# Nanobody design against ArsR2

A histidine at the end of a helix, able both to hydrogen-bond and to lie against nonpolar side chains, marks this site on ArsR2, an arsenic resistance transcriptional regulator from Gammaproteobacteria. The binder is a 112-residue nanobody.

Target sequence: MDESLKLFKALADETRLQLILLLTHGPMCVCDLMSAIDESQPKVSRHLALLRDDNILVGERKGKWVYYELNPDLPENWTQILNIAANTHKDELLQKVSHLNTCETANPQRCN

Starting nanobody: EVQLVESGGGLVQAGGSLRLSCVASGITLGNNVLAWYRQPPGNERDWVATIVGDKTAYADSVKGRFTVSRDNAKNTLYLQMNSLEPEDTATYYCWDFLKRIWGQGTLVTVSS

Co-folded model of the target and the binder:
Amino acid sequence: MDESLKLFKALADETRLQLILLLTHGPMCVCDLMSAIDESQPKVSRHLALLRDDNILVGERKGKWVYYELNPDLPENWTQILNIAANTHKDELLQKVSHLNTCETANPQRCN
Amino acid sequence: EVQLVESGGGLVQAGGSLRLSCVASGITLGNNVLAWYRQPPGNERDWVATIVGDKTAYADSVKGRFTVSRDNAKNTLYLQMNSLEPEDTATYYCWDFLKRIWGQGTLVTVSS
């Protein structure tokens, strides 16, 4: 029960839900996540930290950029829930993903 | 054993076409969040296209030239690549979110 409650509490915020669902598409650098979500950089960073502290996502430095991805060790039941959620919100989610491309030309310091 | 195996890469002249396949075994692709990424030589993996259910999205650099599709009867994800350019040279990878796995990649080389 407590493990399921942790996942649902993480999902019960519009910004965190959007971040998690974007990452179902694969790893993304932090500046792509910020450009896809219409929120301030400090707010997005705070939510990323909360998700990392709960082991829902992990950060990895790849060259000059920090990339986030969903934790590879997430229980299969959790990934099934996320897969269903991604399908439910696919129109909105795919619109946000279609505007990604900022990291390769963006200021490297903004992706940290 | 869960595997994704890409095929269909090769050497092609600029302006040519290729169709990549990603055959899944040990997992049903179904409505999973599925994506194609590519890794140009000496660079990081870049998102190319995503399919979720009946909806698709594409990176700006491939929009109008590439088409992602899925054949559930063959448990296969496809990437049709038209009007290929030298900048499309990369190793192409498929991604399945449900199992968080990549294929081993298929090399596409576009000569000018």
């Amino acid at each position: 029960m407590d493990e399921s409650l942790k996942l649902f509490k993480a999902l019960a915020d519009e910004t965190r839900l959007q971040l998690i669902l974007l990452l179902t598409h694969g790893p993304m650098c932090v500046c792509d996540l910020m450009s896809a979500i219409d929120e301030s950089q400090p707010k997005v960073s705070r939510h990323l930290a909360l998700l990392r502290d709960d082991n829902i996502l992990v950060g990895e430095r790849k060259g000059k950029w920090v990339y986030y991805e969903l934790n590879p060790d997430l229980p299969e039941n959790w990934t099934q829930i996320l897969n269903i959620a991604a399908n439910t919100h696919k129109d909105e989610l795919l619109q946000k993903v279609s505007h990604l491309n900022t990291c390769e030309t963006a200021n490297p310091q903004r992706c940290n | 054993e869960v595997q994704l195996v890409e095929s269909g890469g090769g050497l092609v002249q600029a302006g040519g076409s290729l169709r990549l396949s990603c055959v899944a075994s040990g997992i049903t692709l179904g409505n999973n969040v599925l994506a194609w990424y590519r890794q140009p030589p000496g660079n990081e993996r870049d998102w190319v296209a995503t399919i979720v259910g009946d909806k698709t999205a594409y990176a700006d650099s491939v929009k109008g030239r590439f088409t992602v599709s899925r054949d559930n009867a063959k448990n296969t994800l496809y990437l049709q690549m038209n009007s290929l350019e030298p900048e499309d040279t990369a190793t192409y990878y498929c991604w399945d979110f449900l199992k968080r796995i990549w294929g081993q990649g298929t090399l596409v080389t576009v000569s000018s």

Residues are numbered sequentially along each chain, not by an antibody scheme. All structures and outcomes here are computed, with each verdict resting on a modelled interface and not on an assay. Each candidate is made from the current lead, initially the starting nanobody, and compared with it. Mutations are always in the binder.

## 1. G53N + K99D

Gly53 in CDR2 grazes the target's Asn87 and Lys90, while Lys99 in CDR3 forms a salt bridge with its Glu76. The candidate ranks far worse and yields no reliable complex. An aspartate facing Glu76 could turn attraction into repulsion, though Asn53 may also contribute.

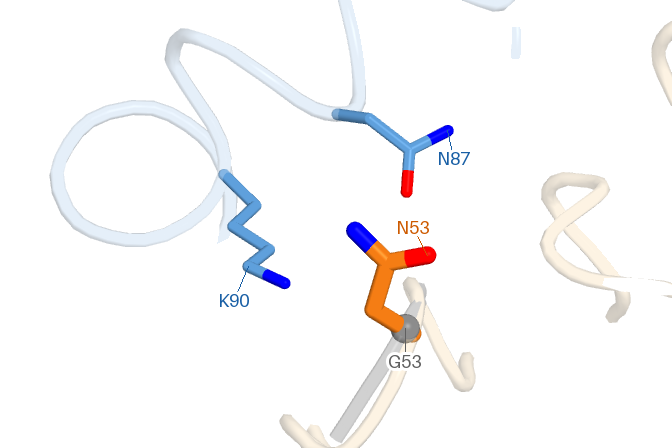
G53N, overlaid on the earlier pose near Asn87 and Lys90, with the old side chain gray, the new one orange and target residues blue. These views use one predicted model apiece and draw its polar contacts as dashes; the text goes by what most predictions agree on, which may be fewer bonds.

## 2. N31R + R100G

Asn31 in CDR1 makes a backbone hydrogen bond to the target's Asn87. Arg100 in CDR3 hydrogen-bonds to the target backbone at Asn71, Pro72 and Leu74 and rests against Pro72 and Thr79. Predicted affinity falls sharply, and the binding mode becomes uncertain. Glycine has no side chain to reach that backbone, but the bulk of Arg31 could also be responsible.

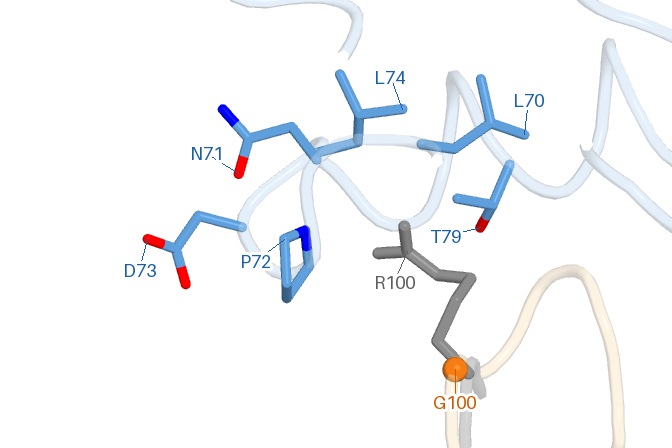
R100G, overlaid on the earlier pose beside target residues Leu70 to Leu74 and Thr79.

## 3. T50I + Y58G

In CDR2, Thr50 hydrogen-bonds to the target's His25 and contacts both His25 and Leu94, while Tyr58 brushes its Ser98. The pair is predicted to be very damaging, leaving no dependable pose. Isoleucine lacks the hydroxyl that can bond to His25, and glycine may loosen the strand.

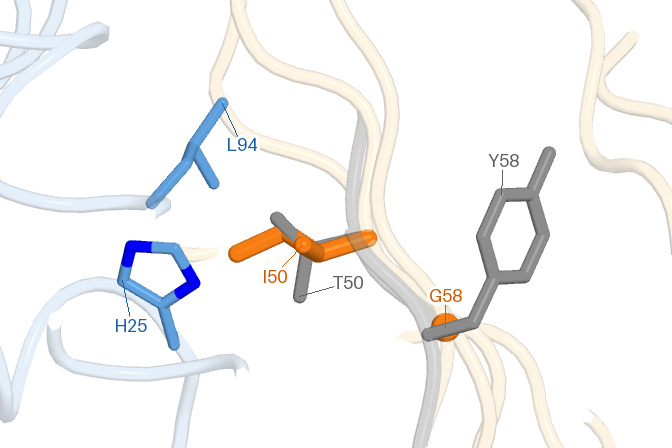
T50I + Y58G, overlaid on the earlier pose near the target's His25 and Leu94.

## 4. G53D + K55G

Gly53 has only marginal contact with the target's Asn87 and Lys90. Lys55 lies along its Lys90 and Leu94 and pairs with its Asp91. This candidate ranks better and becomes the current lead.

Asp53 now sits against Lys90 and forms a salt bridge with it, joining the one from binder Asp54. Gly55 gives up the Asp91 bridge and only skims Leu94. Elsewhere, binder Asn31 gains a hydrogen bond to Asn87, and binder Trp95 loses contact with His25. Adding an acid and removing a positive charge beside Lys90 plausibly both help, though their effects are not separated.

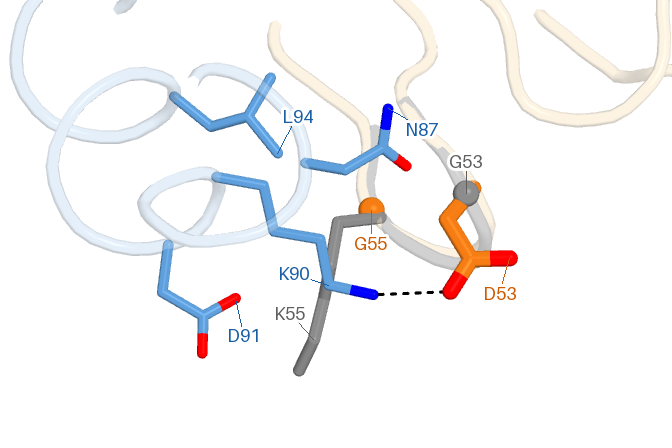
G53D + K55G with the target's Asn87, Lys90, Asp91 and Leu94.

## 5. N32S + F97I

In the current lead, Asn32 of CDR1 only grazes the target's Asn83. Phe97 of CDR3 nestles among its Thr24, Leu70, Thr79, Leu82 and Asn83. The result is a large predicted loss.

Ser32 remains marginal, and Ile97 keeps only Thr24 and Asn83, although binder Leu98 picks up contact with Asn83. The likeliest explanation is that isoleucine cannot fill the space the ring occupied.

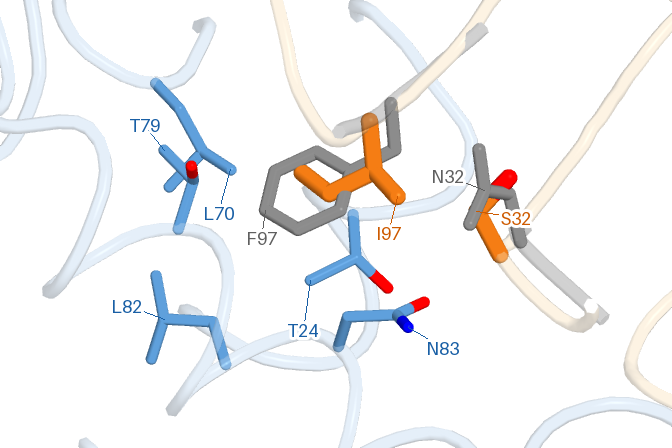
N32S + F97I with the target's Thr24, Leu70, Thr79, Leu82 and Asn83.

## 6. D54L

Asp54 in CDR2 forms a salt bridge with the target's Lys90. With leucine here, predicted affinity falls steeply and the model cannot place the nanobody with confidence. Leucine is similar in shape but uncharged, which suggests the carboxylate matters even with Asp53 next door.

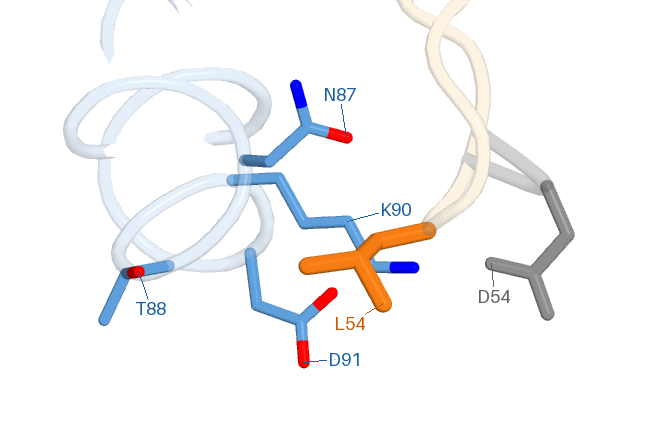
D54L, overlaid on the earlier pose near the target's Asn87, Thr88, Lys90 and Asp91.

## 7. D54E + L98H

Asp54 pairs with the target's Lys90, and Leu98 in CDR3 touches its Gln80 and makes a backbone hydrogen bond to its Thr79. The candidate ranks far worse, without a trustworthy pose. Glutamate keeps the charge, so either its extra length is unsuitable or the polar ring of His98 fits poorly against the helix, or both.

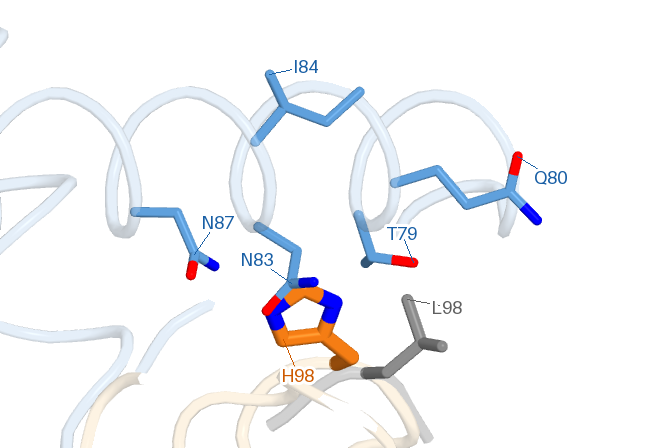
L98H, overlaid on the earlier pose near the target's Thr79, Gln80, Asn83, Ile84 and Asn87.

## 8. D54Y

Tyrosine replaces the aspartate that bridges to the target's Lys90. The mutation is predicted to be highly damaging, and no well-defined complex emerges. An aromatic ring and hydroxyl apparently cannot stand in for a compact acid.

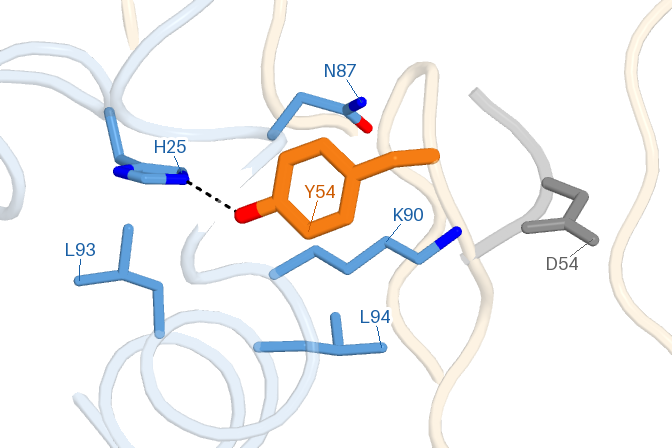
D54Y with the target's His25, Asn87, Lys90, Leu93 and Leu94.

## 9. T56I

Thr56 in CDR2 just reaches the target's Leu94. Isoleucine is predicted to be tolerated, ranking about the same, and is not carried forward. Its contact with Leu94 is equally faint, so the added nonpolar surface probably finds little to cover.

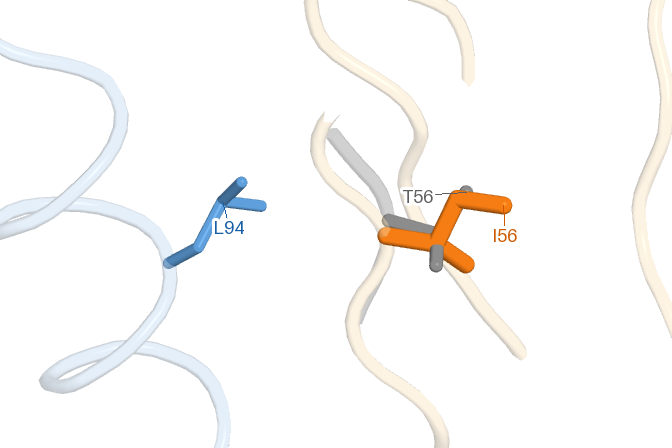
T56I beside the target's Leu94.

## 10. V33I + G55P

Val33 in CDR1 sits against the target's Thr24 and His25 and makes a backbone hydrogen bond to its Asn83. Gly55 skims its Leu94. A large predicted loss follows, with the pose unresolved. The extra carbon of isoleucine may crowd a close fit, or proline may distort the turn carrying Asp53 and Asp54.

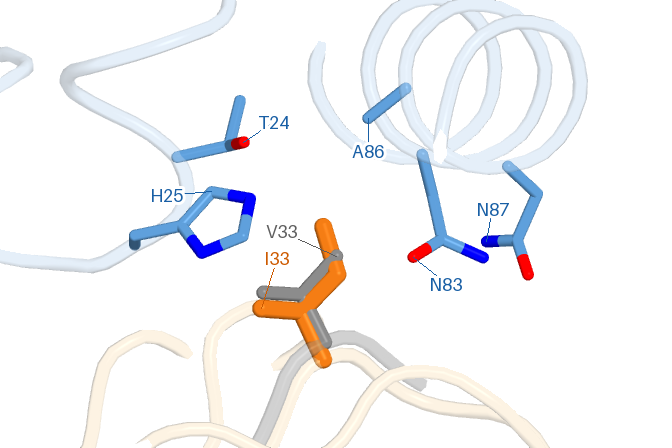
V33I with the target's Thr24, His25, Asn83, Ala86 and Asn87.

## 11. N32Y + K99T

Asn32 has a glancing contact with the target's Asn83, and Lys99 pairs with its Glu76. The candidate ranks much worse and has no reliable docking position. Threonine cannot make the salt bridge, and tyrosine may be too large at position 32, so the cause is ambiguous.

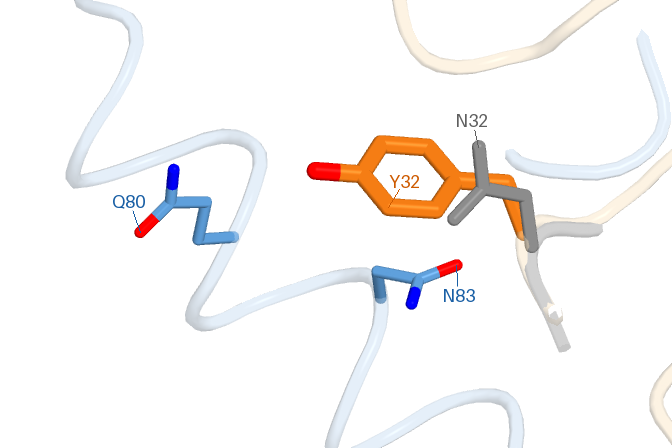
N32Y near the target's Gln80 and Asn83.

## 12. A57L + F97Y

Ala57 in CDR2 rests on the target's Leu94, and Phe97 occupies the hollow lined by its Thr24, Leu70, Thr79, Leu82 and Asn83. Predicted affinity falls a long way, and the complex is no longer confidently modelled. Both mutations add bulk at existing contacts, and the tyrosine hydroxyl may be costly to bury.

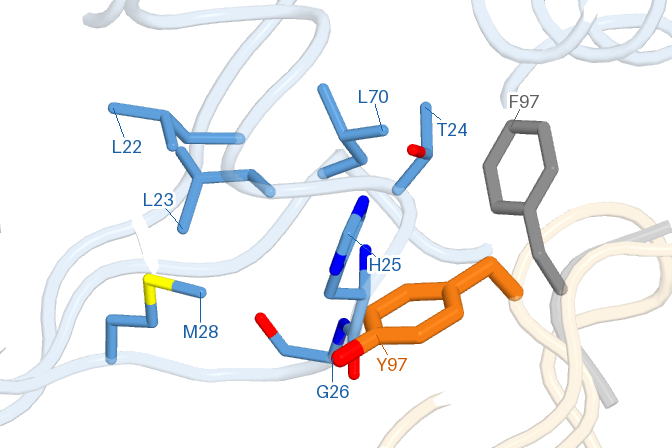
F97Y, overlaid on the earlier pose near target residues Leu22 to Gly26, Met28 and Leu70.

## 13. L98V

Leu98 contacts the target's Gln80 and bonds through the backbone to its Thr79. Valine brings a predicted gain, and this candidate becomes the current lead.

Val98 keeps both interactions and adds contact with Asn83. Binder Lys99 now also lies against Glu76, while binder Asn31 loses a hydrogen bond to Asn87. The shorter branched side chain may let CDR3 settle more snugly against the helix.

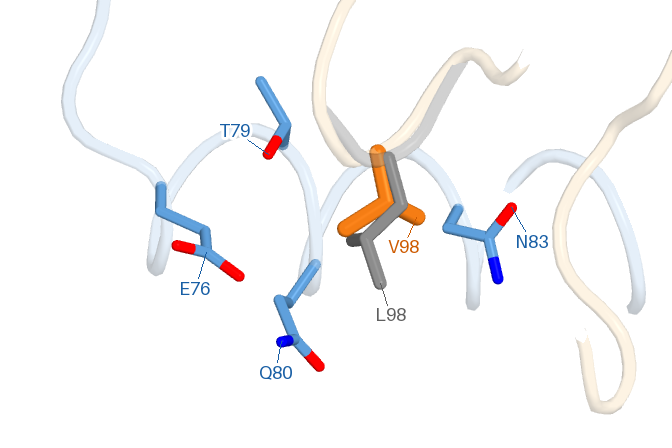
L98V with the target's Glu76, Thr79, Gln80 and Asn83.

## 14. Y58D + R100Q

Tyr58 brushes the target's Ser98. Arg100 hydrogen-bonds to the target backbone at Asn71, Pro72 and Leu74 and contacts Pro72, Leu74 and Thr79. The pair is predicted to be advantageous and is carried forward in the current lead.

Asp58 is as peripheral as the tyrosine was. Gln100 retains only the Asn71 hydrogen bond and the Thr79 contact. With fewer interactions than before, the contacts do not explain the gain.

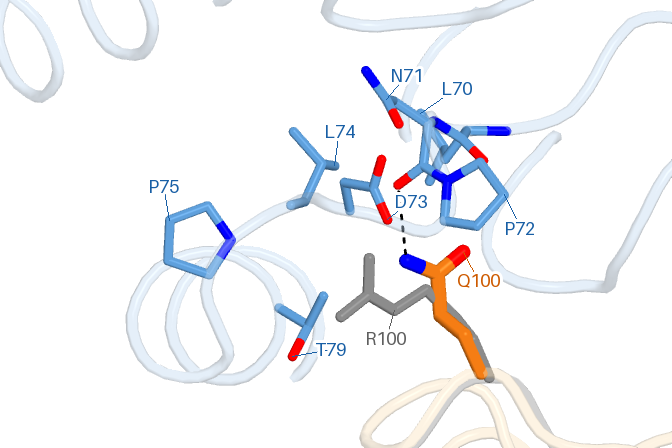
R100Q beside target residues Leu70 to Pro75 and Thr79.

## 15. V98T + K99G

In the current lead, Val98 contacts the target's Glu76, Gln80 and Asn83 and has the backbone bond to Thr79. Lys99 lies against Glu76 and forms a salt bridge with it. The candidate ranks worse.

Thr98 keeps only the backbone bond, and Gly99 has no persistent contact with the target. Lost packing and the lost charge pair could each account for the drop.

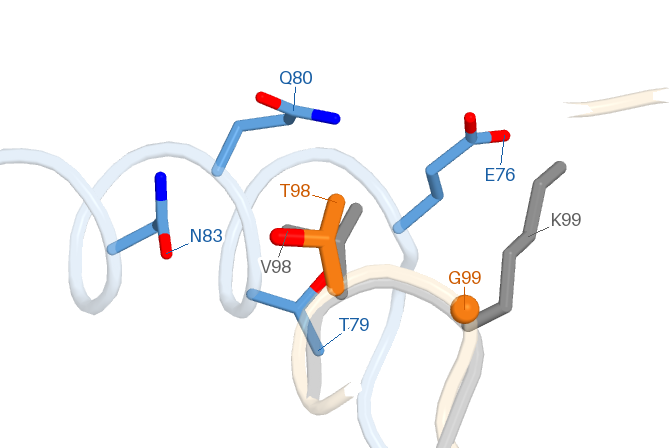
V98T + K99G with the target's Glu76, Thr79, Gln80 and Asn83.

## 16. D58Y

This mutation restores tyrosine in place of Asp58, which makes scant contact with the target's Ser98. Predicted affinity is essentially unchanged, and the current lead keeps Asp58. Tyrosine is just as marginal, and the tie points to R100Q as the source of the gain in candidate 14.

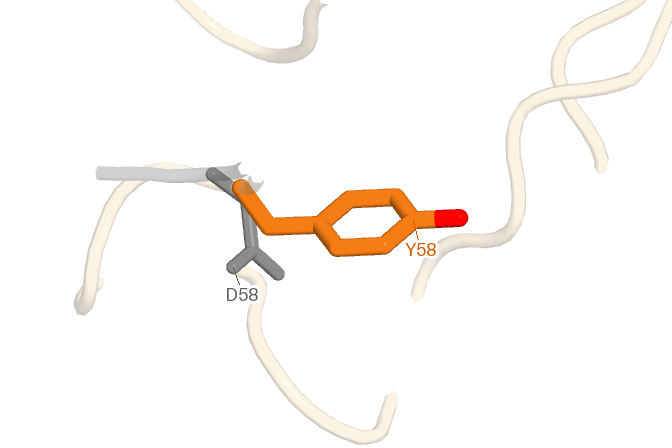
D58Y, with no target residue close enough to be drawn.

## 17. D54I + W95K

Asp54 bridges to the target's Lys90. Trp95 in CDR3 hydrogen-bonds to the backbone of its Thr24 and lies over its Gly26. Together the mutations give a severe predicted loss and no credible pose. Removing Asp54 could suffice, as in candidates 6 and 8, so the cost of Lys95 is unknown.

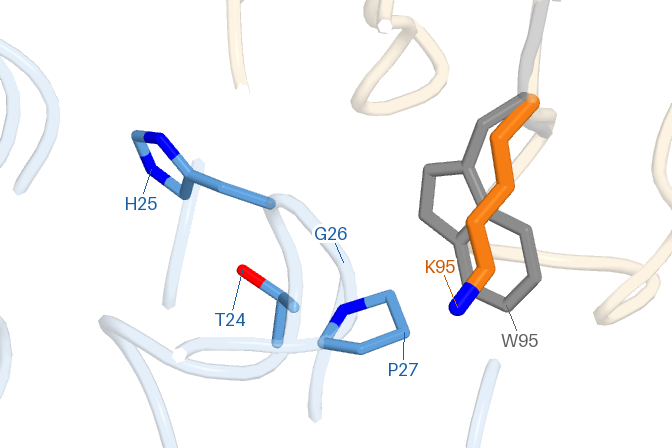
W95K, overlaid on the earlier pose near the target's Thr24, His25, Gly26 and Pro27.

## 18. N32G + W95H

Asn32 grazes the target's Asn83, while Trp95 covers its Gly26 and bonds to the backbone of its Thr24. The candidate ranks far worse, and its placement is uncertain. The smaller histidine ring may not span both contacts, and glycine may make CDR1 too flexible.

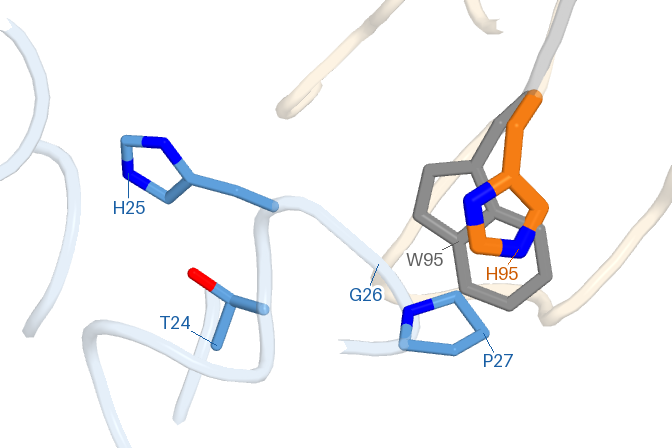
W95H, overlaid on the earlier pose near the target's Thr24, His25, Gly26 and Pro27.

## The resulting design

The best design overall is candidate 14, which carries G53D + K55G + Y58D + L98V + R100Q. It ranks far better than the starting nanobody, and its interface is predicted with confidence.

Final sequence: EVQLVESGGGLVQAGGSLRLSCVASGITLGNNVLAWYRQPPGNERDWVATIVDDGTADADSVKGRFTVSRDNAKNTLYLQMNSLEPEDTATYYCWDFVKQIWGQGTLVTVSS

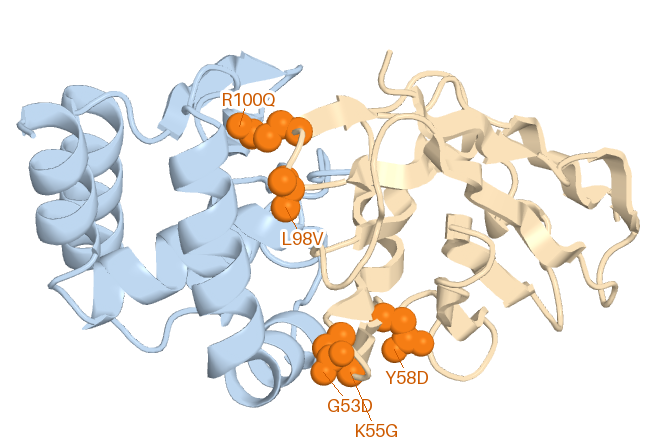
The whole final complex, with the target pale blue, the binder pale orange and side chains that differ from the start as orange spheres.

## What ArsR2 wants from a binder

The predictions favor short acids facing the target's Lys90. The evidence is clearest for binder Asp54, where leucine and tyrosine each cause a large predicted loss alone. Asp53 adds a second salt bridge and is favored together with Gly55.

Along the target helix from Glu76 to Asn83, the predictions favor phenylalanine at binder position 97, a compact nonpolar valine at 98 and lysine at 99 opposite Glu76. Glutamine at 100 appears preferable to arginine and still reaches the backbone of Asn71.

Around the target's Thr24 to Pro27, the modelled interface relies on the binder's small Val33, the hydroxyl of Thr50 and the aromatic Tyr37, Trp95 and Trp102. Binder Val52 and Ala57 cover the target's Leu94. Support for keeping these residues, like Phe97 and Lys99, comes from contacts or paired mutations only.

The predictions argue against removing the charge at binder position 54 and, less directly, against losing the charge at 99, shrinking the aromatics at 95 and 97 or enlarging closely fitted side chains. Positions 56 and 58 lie at the rim, where the exchanges T56I and D58Y make little predicted difference.